# Mutating a minibinder against a Pseudomonas helix-turn-helix regulator

An arginine projects from a helix of the target, offering a binder both a positive charge and a long hydrocarbon stem. A proline and a tyrosine follow it along the helix, and loops and short strands complete the site. The target was a helix-turn-helix transcriptional regulator from Pseudomonas, possibly a single domain of it, and the binder was a helical minibinder of 73 residues. However believable they seem, all structures and binding effects described here were computed, not measured.

Target sequence: MSTPSETPVSHVQSPFMSAAEVLAYTGYKHRPTLYTLIAHGFPAPVALGPLRSNGRASKVAWLRSEVYQWAEDQIAASRHLYDKHRGVCQPA

Starting binder sequence: SNNMSAKELAKKLLEIAKEAKAKGEEEWRGAQYQAGLVPLAPKIPYETADELFEAMEDGDLDKFIEILEKIAQ

Here is the predicted structure of the unmutated complex.
């Protein structure tokens, strides 16, 4: 049975991001940057490695929620340093 | 001596990758991510590092080994 409808299912955004998508989201230009950032709190990727009948396929991806949380944490940690509309510094 | 060259790092990574290929295992990923690839990346051109990490991300062990062999020459 072929698919009688042209669209297979509803569109659901994946919980996983490729390295290319992460770079696009964060604005970094090169893959190694993502991995060096892991030592500084960037989320580590996970392996998506289902066994298939034709062999193993394994792909590295980031969890979207973790990347988004990291971005929020970056904003919270540094926005006040550069936001002249909120003042220059917030001591203790 | 303490500053391993790109060639020396690539040779270490090659041994791990070739052993994993022979065994058909994916364990090489954890060691490669944290211990080997990060210190190698700043010692090679950005384009080469991008290709190497992409091969690792795709699970393309043959391409990963091919790139490392070029670095280790």
């Amino acid at each position: 049975m072929s698919t009688p409808s042209e669209t297979p299912v509803s569109h659901v955004q994946s919980p996983f991001m490729s390295a290319a998508e992460v770079l696009a989201y964060t604005g970094y230009k090169h893959r190694p940057t993502l991995y060096t950032l892991i030592a500084h709190g960037f989320p580590a990727p996970v392996a998506l490695g289902p066994l298939r009948s034709n062999g193993r396929a394994s792909k590295v991806a980031w969890l979207r929620s973790e990347v988004y949380q990291w971005a929020e944490d970056q904003i919270a940690a540094s926005r006040h340093l550069y936001d002249k509309h909120r003042g220059v510094c917030q001591p203790a | 001596s303490n500053n391993m060259s790109a060639k020396e790092l690539a040779k270490k990574l090659l041994e791990i990758a070739k052993e994993a290929k022979a065994k058909g295992e994916e364990e090489w990923r954890g060691a490669q991510y944290q211990a080997g690839l990060v210190p190698l990346a700043p010692k090679i051109p950005y384009e080469t590092a991008d290709e190497l990490f992409e091969a690792m991300e795709d699970g393309d062990l043959d391409k990963f080994i091919e790139i490392l062999e070029k670095i280790a020459q």

In the starting model, binder helix 4 supplied most of the interface. Its F53 lay against target R31, P32 and Y35, while its E54 and E57 formed salt bridges with target R31. Each variant was built on the baseline, meaning the best design up to that point, and compared with it.

## E25P

The mutation E25P, in binder helix 2, was predicted to boost binding. The glutamate had held no steady contact with the target, whereas the proline rested against target A57. A compact nonpolar ring plausibly suited that alanine better than a flexible, charged side chain did. The gain came even though binder R29 lost its hydrogen bonds to target S58 and binder Y33 lost its packing against target Y35. E25P entered the baseline.

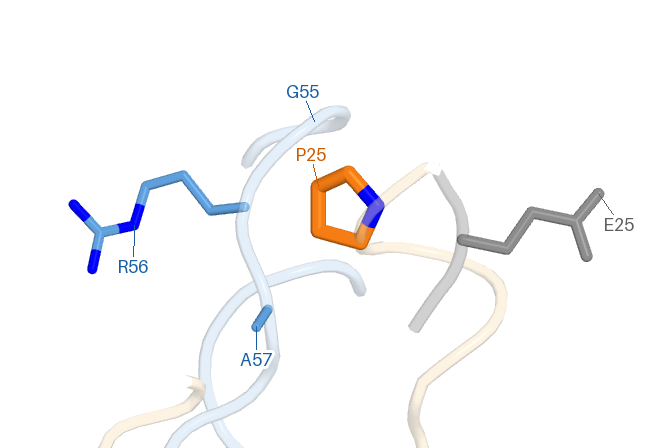
E25P near target G55, R56 and A57, with the old binder overlaid on the new pose, the old side chain in gray, the new one in orange and target residues in blue. In every panel, a dashed line is a polar contact in that particular model; a bond that most other predictions lack is treated as absent in the text.

## R29H+D50I

With R29H+D50I, computed binding went down sharply. Binder R29, in helix 2, had only grazed target A47 and S58, but D50, in helix 4, had leaned on target H30 and hydrogen-bonded to both that histidine and the backbone of target R31. The variant could not be placed reliably on the target. An isoleucine side chain cannot make hydrogen bonds, which may explain the loss, although either mutation could have been responsible. Neither was kept.

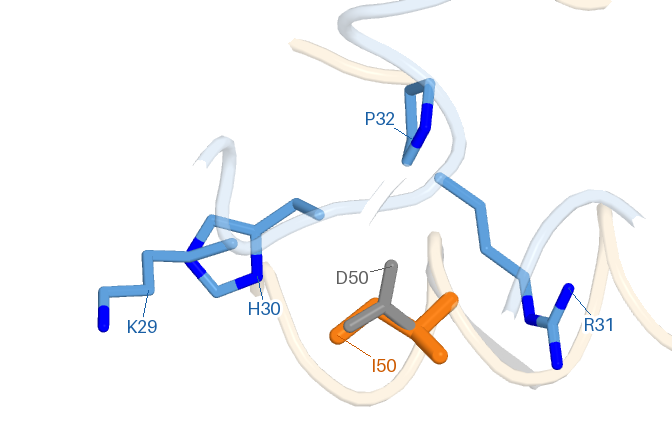
D50I overlaid on the earlier pose, beside target K29, H30, R31 and P32.

## P39F

P39F, in binder helix 3, scored below the baseline and was dropped. The proline had made no lasting target contact and the variant had no dependable pose, so contacts did not explain the result. A bulky aromatic ring in place of a backbone-restricting proline may have disturbed the binder's own shape.

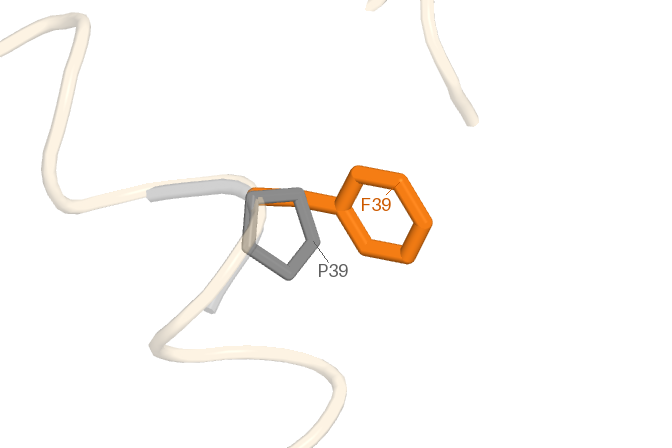
P39F overlaid on the earlier pose, with no target residue near enough to draw.

## Q32M

Predicted binding was stronger with Q32M, in binder helix 2. Neither glutamine nor methionine touched the target steadily, but the pose shifted. Binder R29 now lay against target V60 and binder Y33 returned to target Y35, while binder D50 gave up its hydrogen bond to target H30. The benefit was presumably indirect, perhaps because the less polar methionine changed how helix 2 settled. Q32M joined E25P in the baseline.

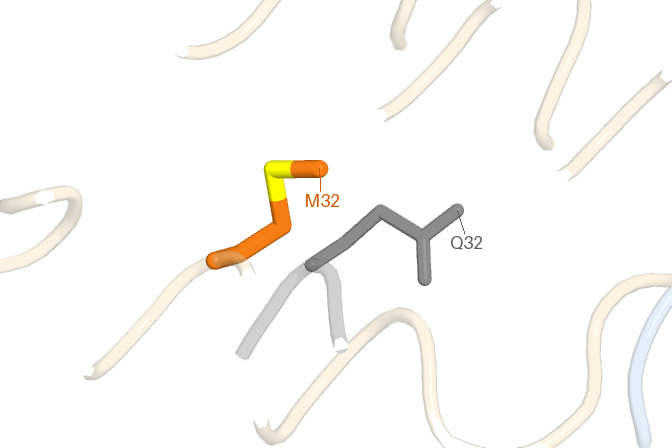
Q32M on the binder, with no target residue close enough to show.

## E54D

E54D, in binder helix 4, was predicted to be very harmful. The glutamate had run alongside target R31 and formed a salt bridge with it, and the variant yielded no trustworthy complex. Aspartate keeps the charge but is one methylene shorter, which suggested that reach or packing surface mattered here. The baseline kept E54.

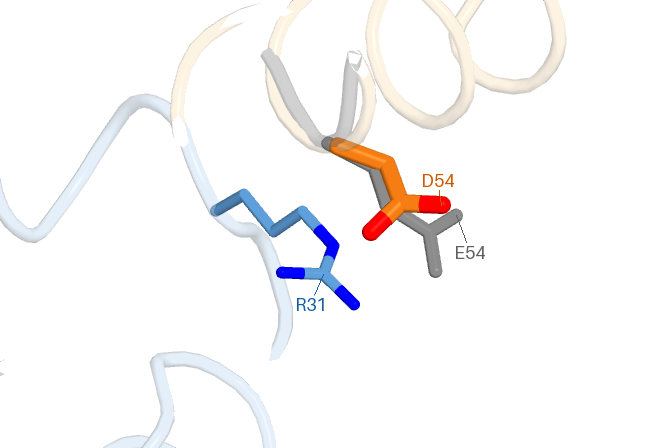
E54D overlaid on the earlier pose, next to target R31.

## R29Q+M56I

The pair R29Q+M56I scored far below the baseline and was discarded. Binder R29 had hydrogen-bonded to the backbone of target S58 and rested on target V60, while binder M56, in helix 4, had packed against target Y35. No reliable pose emerged for the variant. Glutamine is shorter than arginine, and branched isoleucine is less adaptable than methionine, so either could have spoiled a close fit.

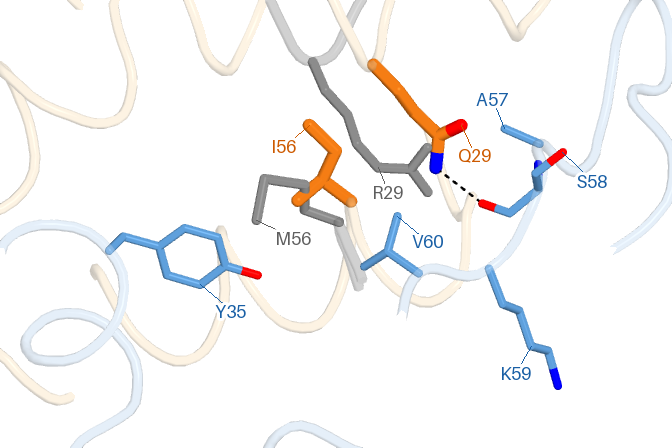
R29Q+M56I with target Y35, A57, S58, K59 and V60.

## W28Y

Computed binding went down with W28Y, in binder helix 2. The tryptophan had brushed target A57, and the smaller tyrosine made no steady target contact. So faint a contact was a thin explanation, and the larger ring may also have supported the binder's own packing. W28 stayed.

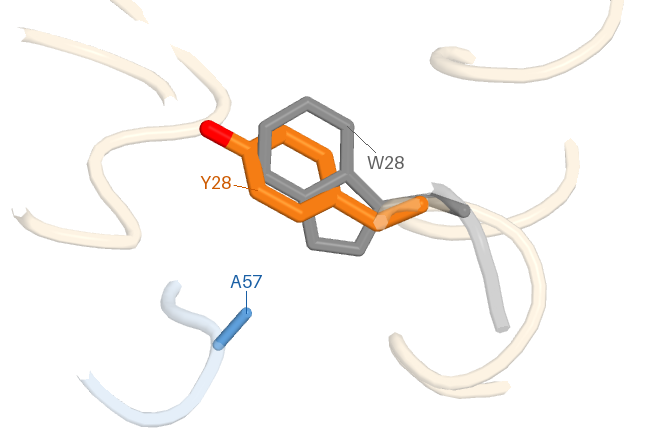
W28Y near target A57.

## D58G

D58G, at the end of binder helix 4, was predicted to be harmless, scoring about level with the baseline. The aspartate had formed a salt bridge with target K59 in the starting design, but by now it only skimmed target A57 and K59. Glycine made similarly light contact with those residues and with target R56. The acidic side chain apparently added little, but removing it brought no gain, so the baseline was unchanged.

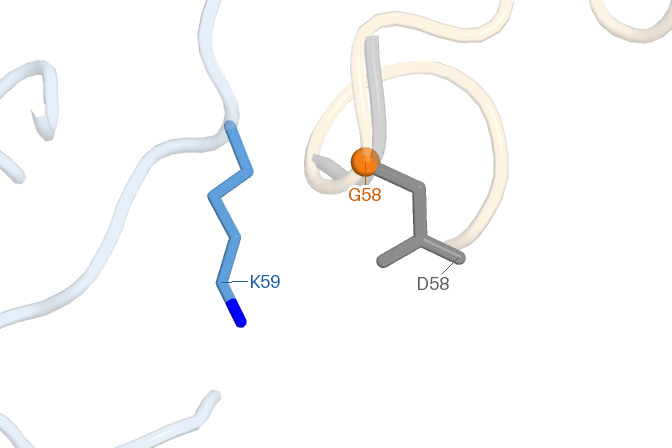
D58G beside target K59.

## F53W

Predicted binding was much weaker with F53W. The binder's phenylalanine had sat at the centre of the interface, against target R31, P32 and Y35, where an arginine stem and two rings offered a good surface for an aromatic side chain. With tryptophan, no convincing bound arrangement was found, probably because its larger ring system did not fit that space. The mutation was rejected.

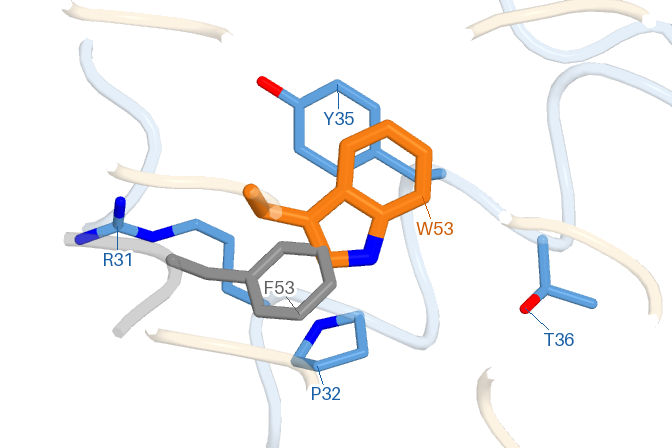
F53W among target R31, P32, Y35 and T36.

## F53D

F53D was predicted to diminish binding severely. This variant also lacked a reliable pose. Aspartate removed the ring that had covered target R31, P32 and Y35, and any attraction to the arginine was probably too little to pay for burying a charge. Together with F53W, the result suggested that both size and nonpolar character counted here. F53 remained.

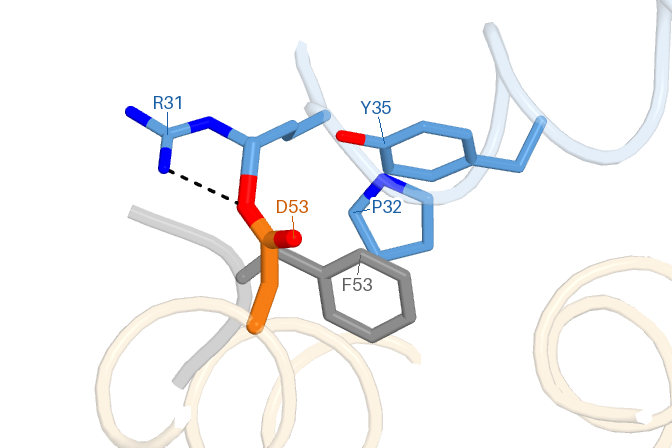
F53D facing target R31, P32 and Y35.

## Y46D+E54D

The variant Y46D+E54D, with both mutations in binder helix 4, scored below the baseline and was not kept. Binder D46 packed against target H30 as the tyrosine had, D54 retained the packing and salt bridge with target R31, and binder V38 gained contact with target Y35. These contacts did not account for the decline. It was milder than with E54D alone, however, hinting that Y46D had offset part of the damage.

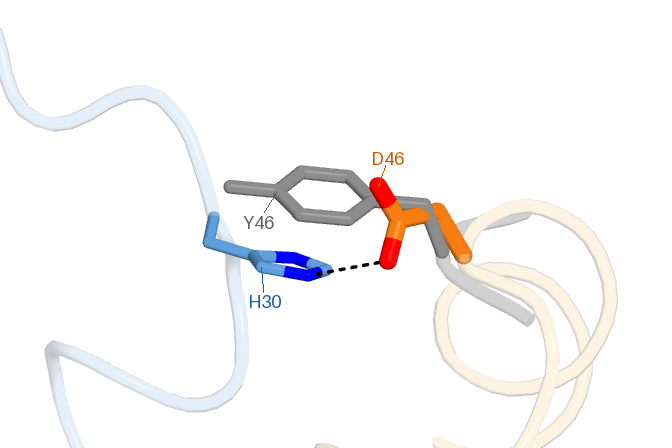
Y46D next to target H30.

## D50Q

Computed binding fell steeply with D50Q. In this baseline, binder D50 lay against target R31, and in earlier models it had hydrogen-bonded to that residue's backbone. The glutamine variant could not be positioned with confidence. A short, negative side chain probably suited this close approach to the target helix better than a longer, neutral one. D50 was retained.

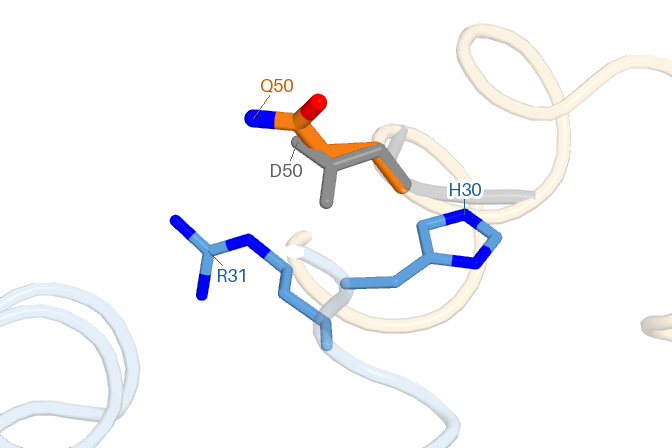
D50Q overlaid on the earlier pose, with target H30 and R31.

## Y33F+E54K

Y33F+E54K was predicted to be helpful. In binder helix 2, F33 lay against target Y35 just as Y33 had, only without a hydroxyl. Binder K54 still packed along target R31, although the salt bridge was gone. That ion pair therefore appeared dispensable, perhaps because lysine's long stem preserved the packing despite the like charges. This variant alone could not show which mutation brought the gain, and both entered the baseline.

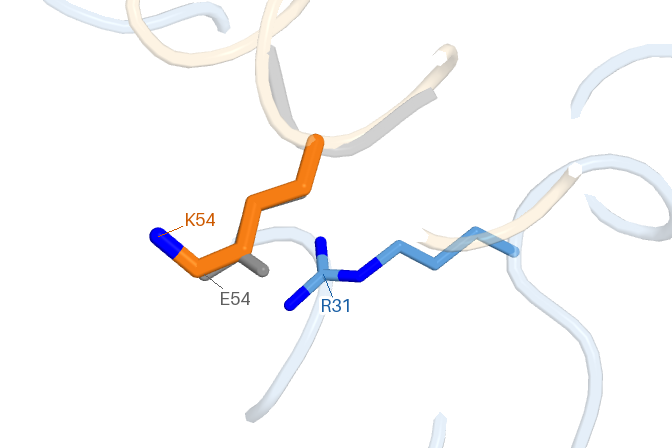
E54K alongside target R31.

## D58F+D60Y

With D58F+D60Y, predicted binding was weaker. Binder position 58 made only glancing contacts before and after. Binder D60, in the loop following helix 4, had packed against target R56 and formed a salt bridge with it, and tyrosine kept only the packing. The positive charge of binder K54 also came close to target R31. Removing two acids beside such a basic surface was a likely cause, though their separate effects were unknown. Both aspartates stayed.

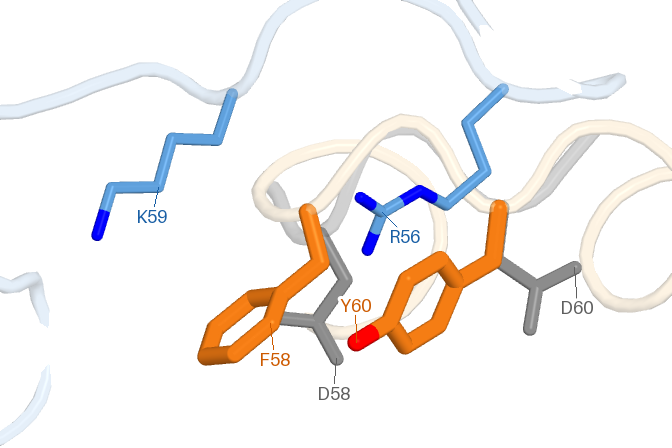
D58F+D60Y near target R56 and K59.

## K54D

K54D scored far below the baseline and was set aside. The aspartate still packed against target R31 and added a salt bridge to it, and binder D50 gained one too. Meanwhile D50 lost its hydrogen bond to the backbone of target R31, and binder R29 came away from target V60. Every variant with aspartate at binder position 54 had fared worse than its baseline, so the short side chain may have reached the arginine only at a cost to the surrounding fit. Extra salt bridges did not guarantee stronger predicted binding.

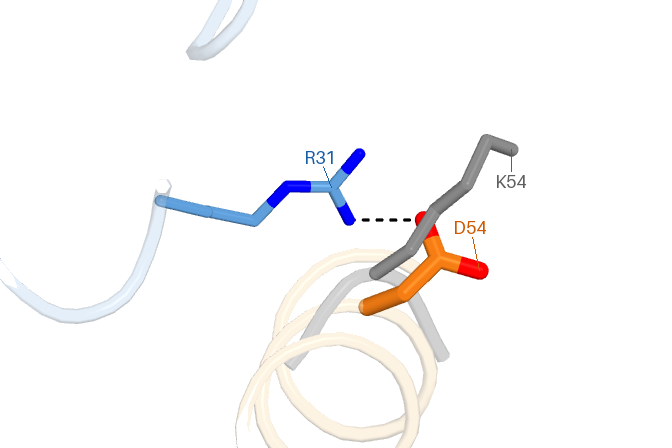
K54D beside target R31.

## A49K

The mutation A49K, in binder helix 4, was predicted to diminish binding greatly. The alanine had lightly touched target P32, and the lysine variant gave no credible pose. A faint contact need not mean spare room: a long, charged side chain probably crowded this spot or disrupted the binder's own packing. The baseline kept A49.

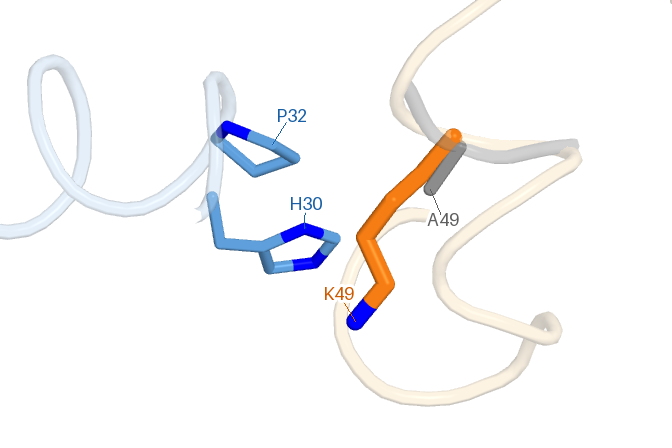
A49K overlaid on the earlier pose, near target H30 and P32.

## Y46D

Computed binding went up when Y46D was made by itself. Like the tyrosine, the aspartate rested against target H30, and binder D50 now packed against that histidine as well. The smaller residue may have allowed a closer approach, and its charge may have suited the basic stretch of target K29, H30 and R31. The result fitted the view that E54D had masked a useful mutation in the earlier pair. Y46D was carried forward.

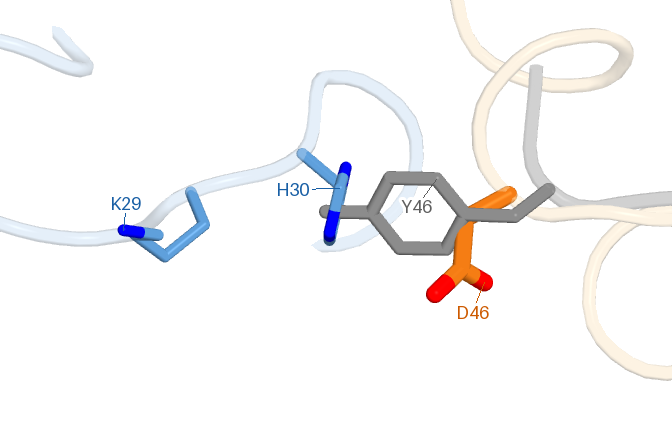
Y46D with target K29 and H30.

## F33Y

The reversion F33Y was predicted to be harmful. Either ring packed against target Y35, so the contacts did not reveal why. Because this variant changed only a hydroxyl, it did show that phenylalanine was favored in its own right, possibly because a polar group was costly to shield from water there. F33 stayed in the baseline.

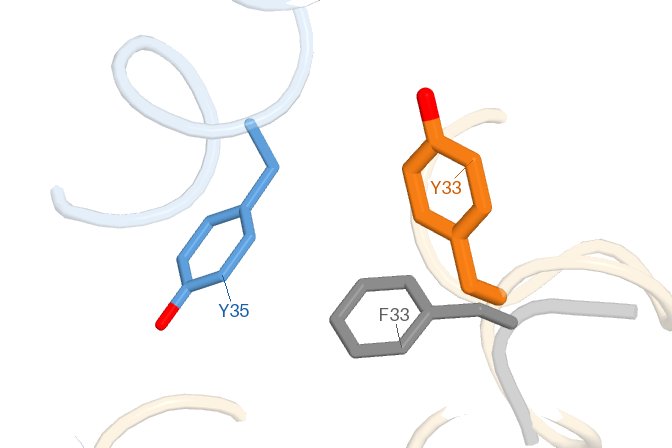
F33Y against target Y35.

## E26D+F53Y

Predicted binding weakened with E26D+F53Y. Binder E26, in helix 2, had lain against target L51, whereas the shorter aspartate merely grazed target S58. Binder Y53 kept the contacts with target R31, P32 and Y35, and binder R29 gained a hydrogen bond to target S58. The cost could have come from the lost leucine contact, from a hydroxyl in the central packing, or from both. Neither mutation was adopted.

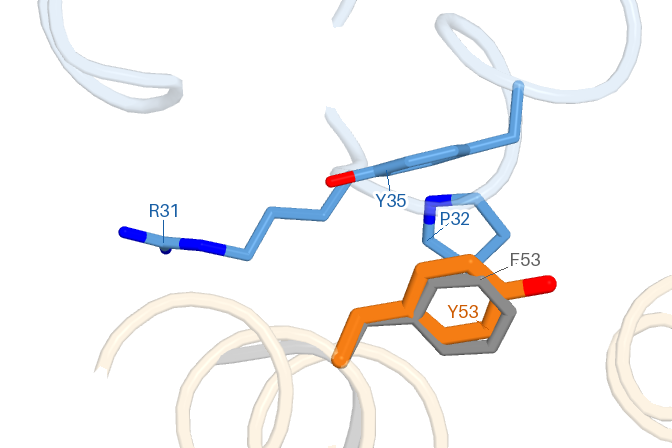
F53Y among target R31, P32 and Y35.

## E25P+Q32M+Y33F+Y46D+E54K

The best design carried E25P+Q32M+Y33F+Y46D+E54K. It scored far above the starting binder, and its interface was modelled with confidence.

Final binder sequence: SNNMSAKELAKKLLEIAKEAKAKGPEEWRGAMFQAGLVPLAPKIPDETADELFKAMEDGDLDKFIEILEKIAQ

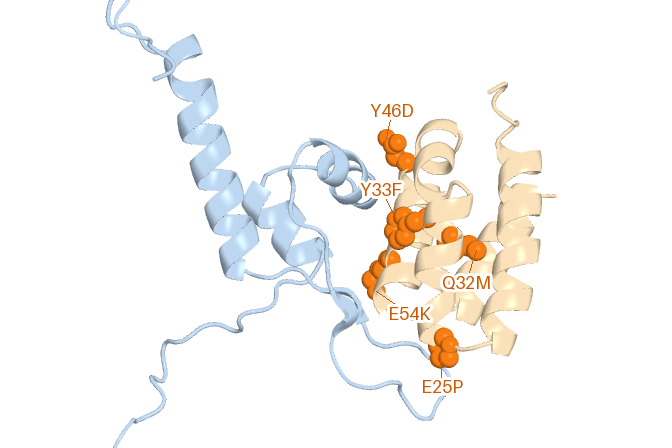
The whole final complex, with the target in pale blue, the binder in pale orange and the side chains changed by E25P+Q32M+Y33F+Y46D+E54K as orange spheres.

## What this target wants from a binder

The predictions favored a helix laid across target R31, P32 and Y35, with phenylalanine at binder position 53 in the middle. Binder F33 and M56 added nonpolar packing on target Y35, and binder A41 met target P32. Binder E57 was never mutated, but it tied the site together in the model through a salt bridge to target R31, a hydrogen bond to target Y35 and a backbone hydrogen bond with target V60.

Around that centre, the predictions favored short acids at binder positions 46 and 50 beside target H30, and a long side chain at position 54, where length seemed to matter more than charge. Binder P25, E26 and R29 covered the patch formed by target L51, A57, S58 and V60, and binder D60 paired with target R56, although positions 26, 29, 56 and 60 were only tested in double mutations. Away from direct contact, methionine was preferred at binder position 32 and proline at 39.

The changes to avoid in the binder, by these predictions, were a larger or charged residue at 53, aspartate at 54, glutamine at 50, lysine in place of the small alanine at 49, and tyrosine at 28 or 33. Even on this basic surface, side chains that fitted closely appeared to count for more than added salt bridges.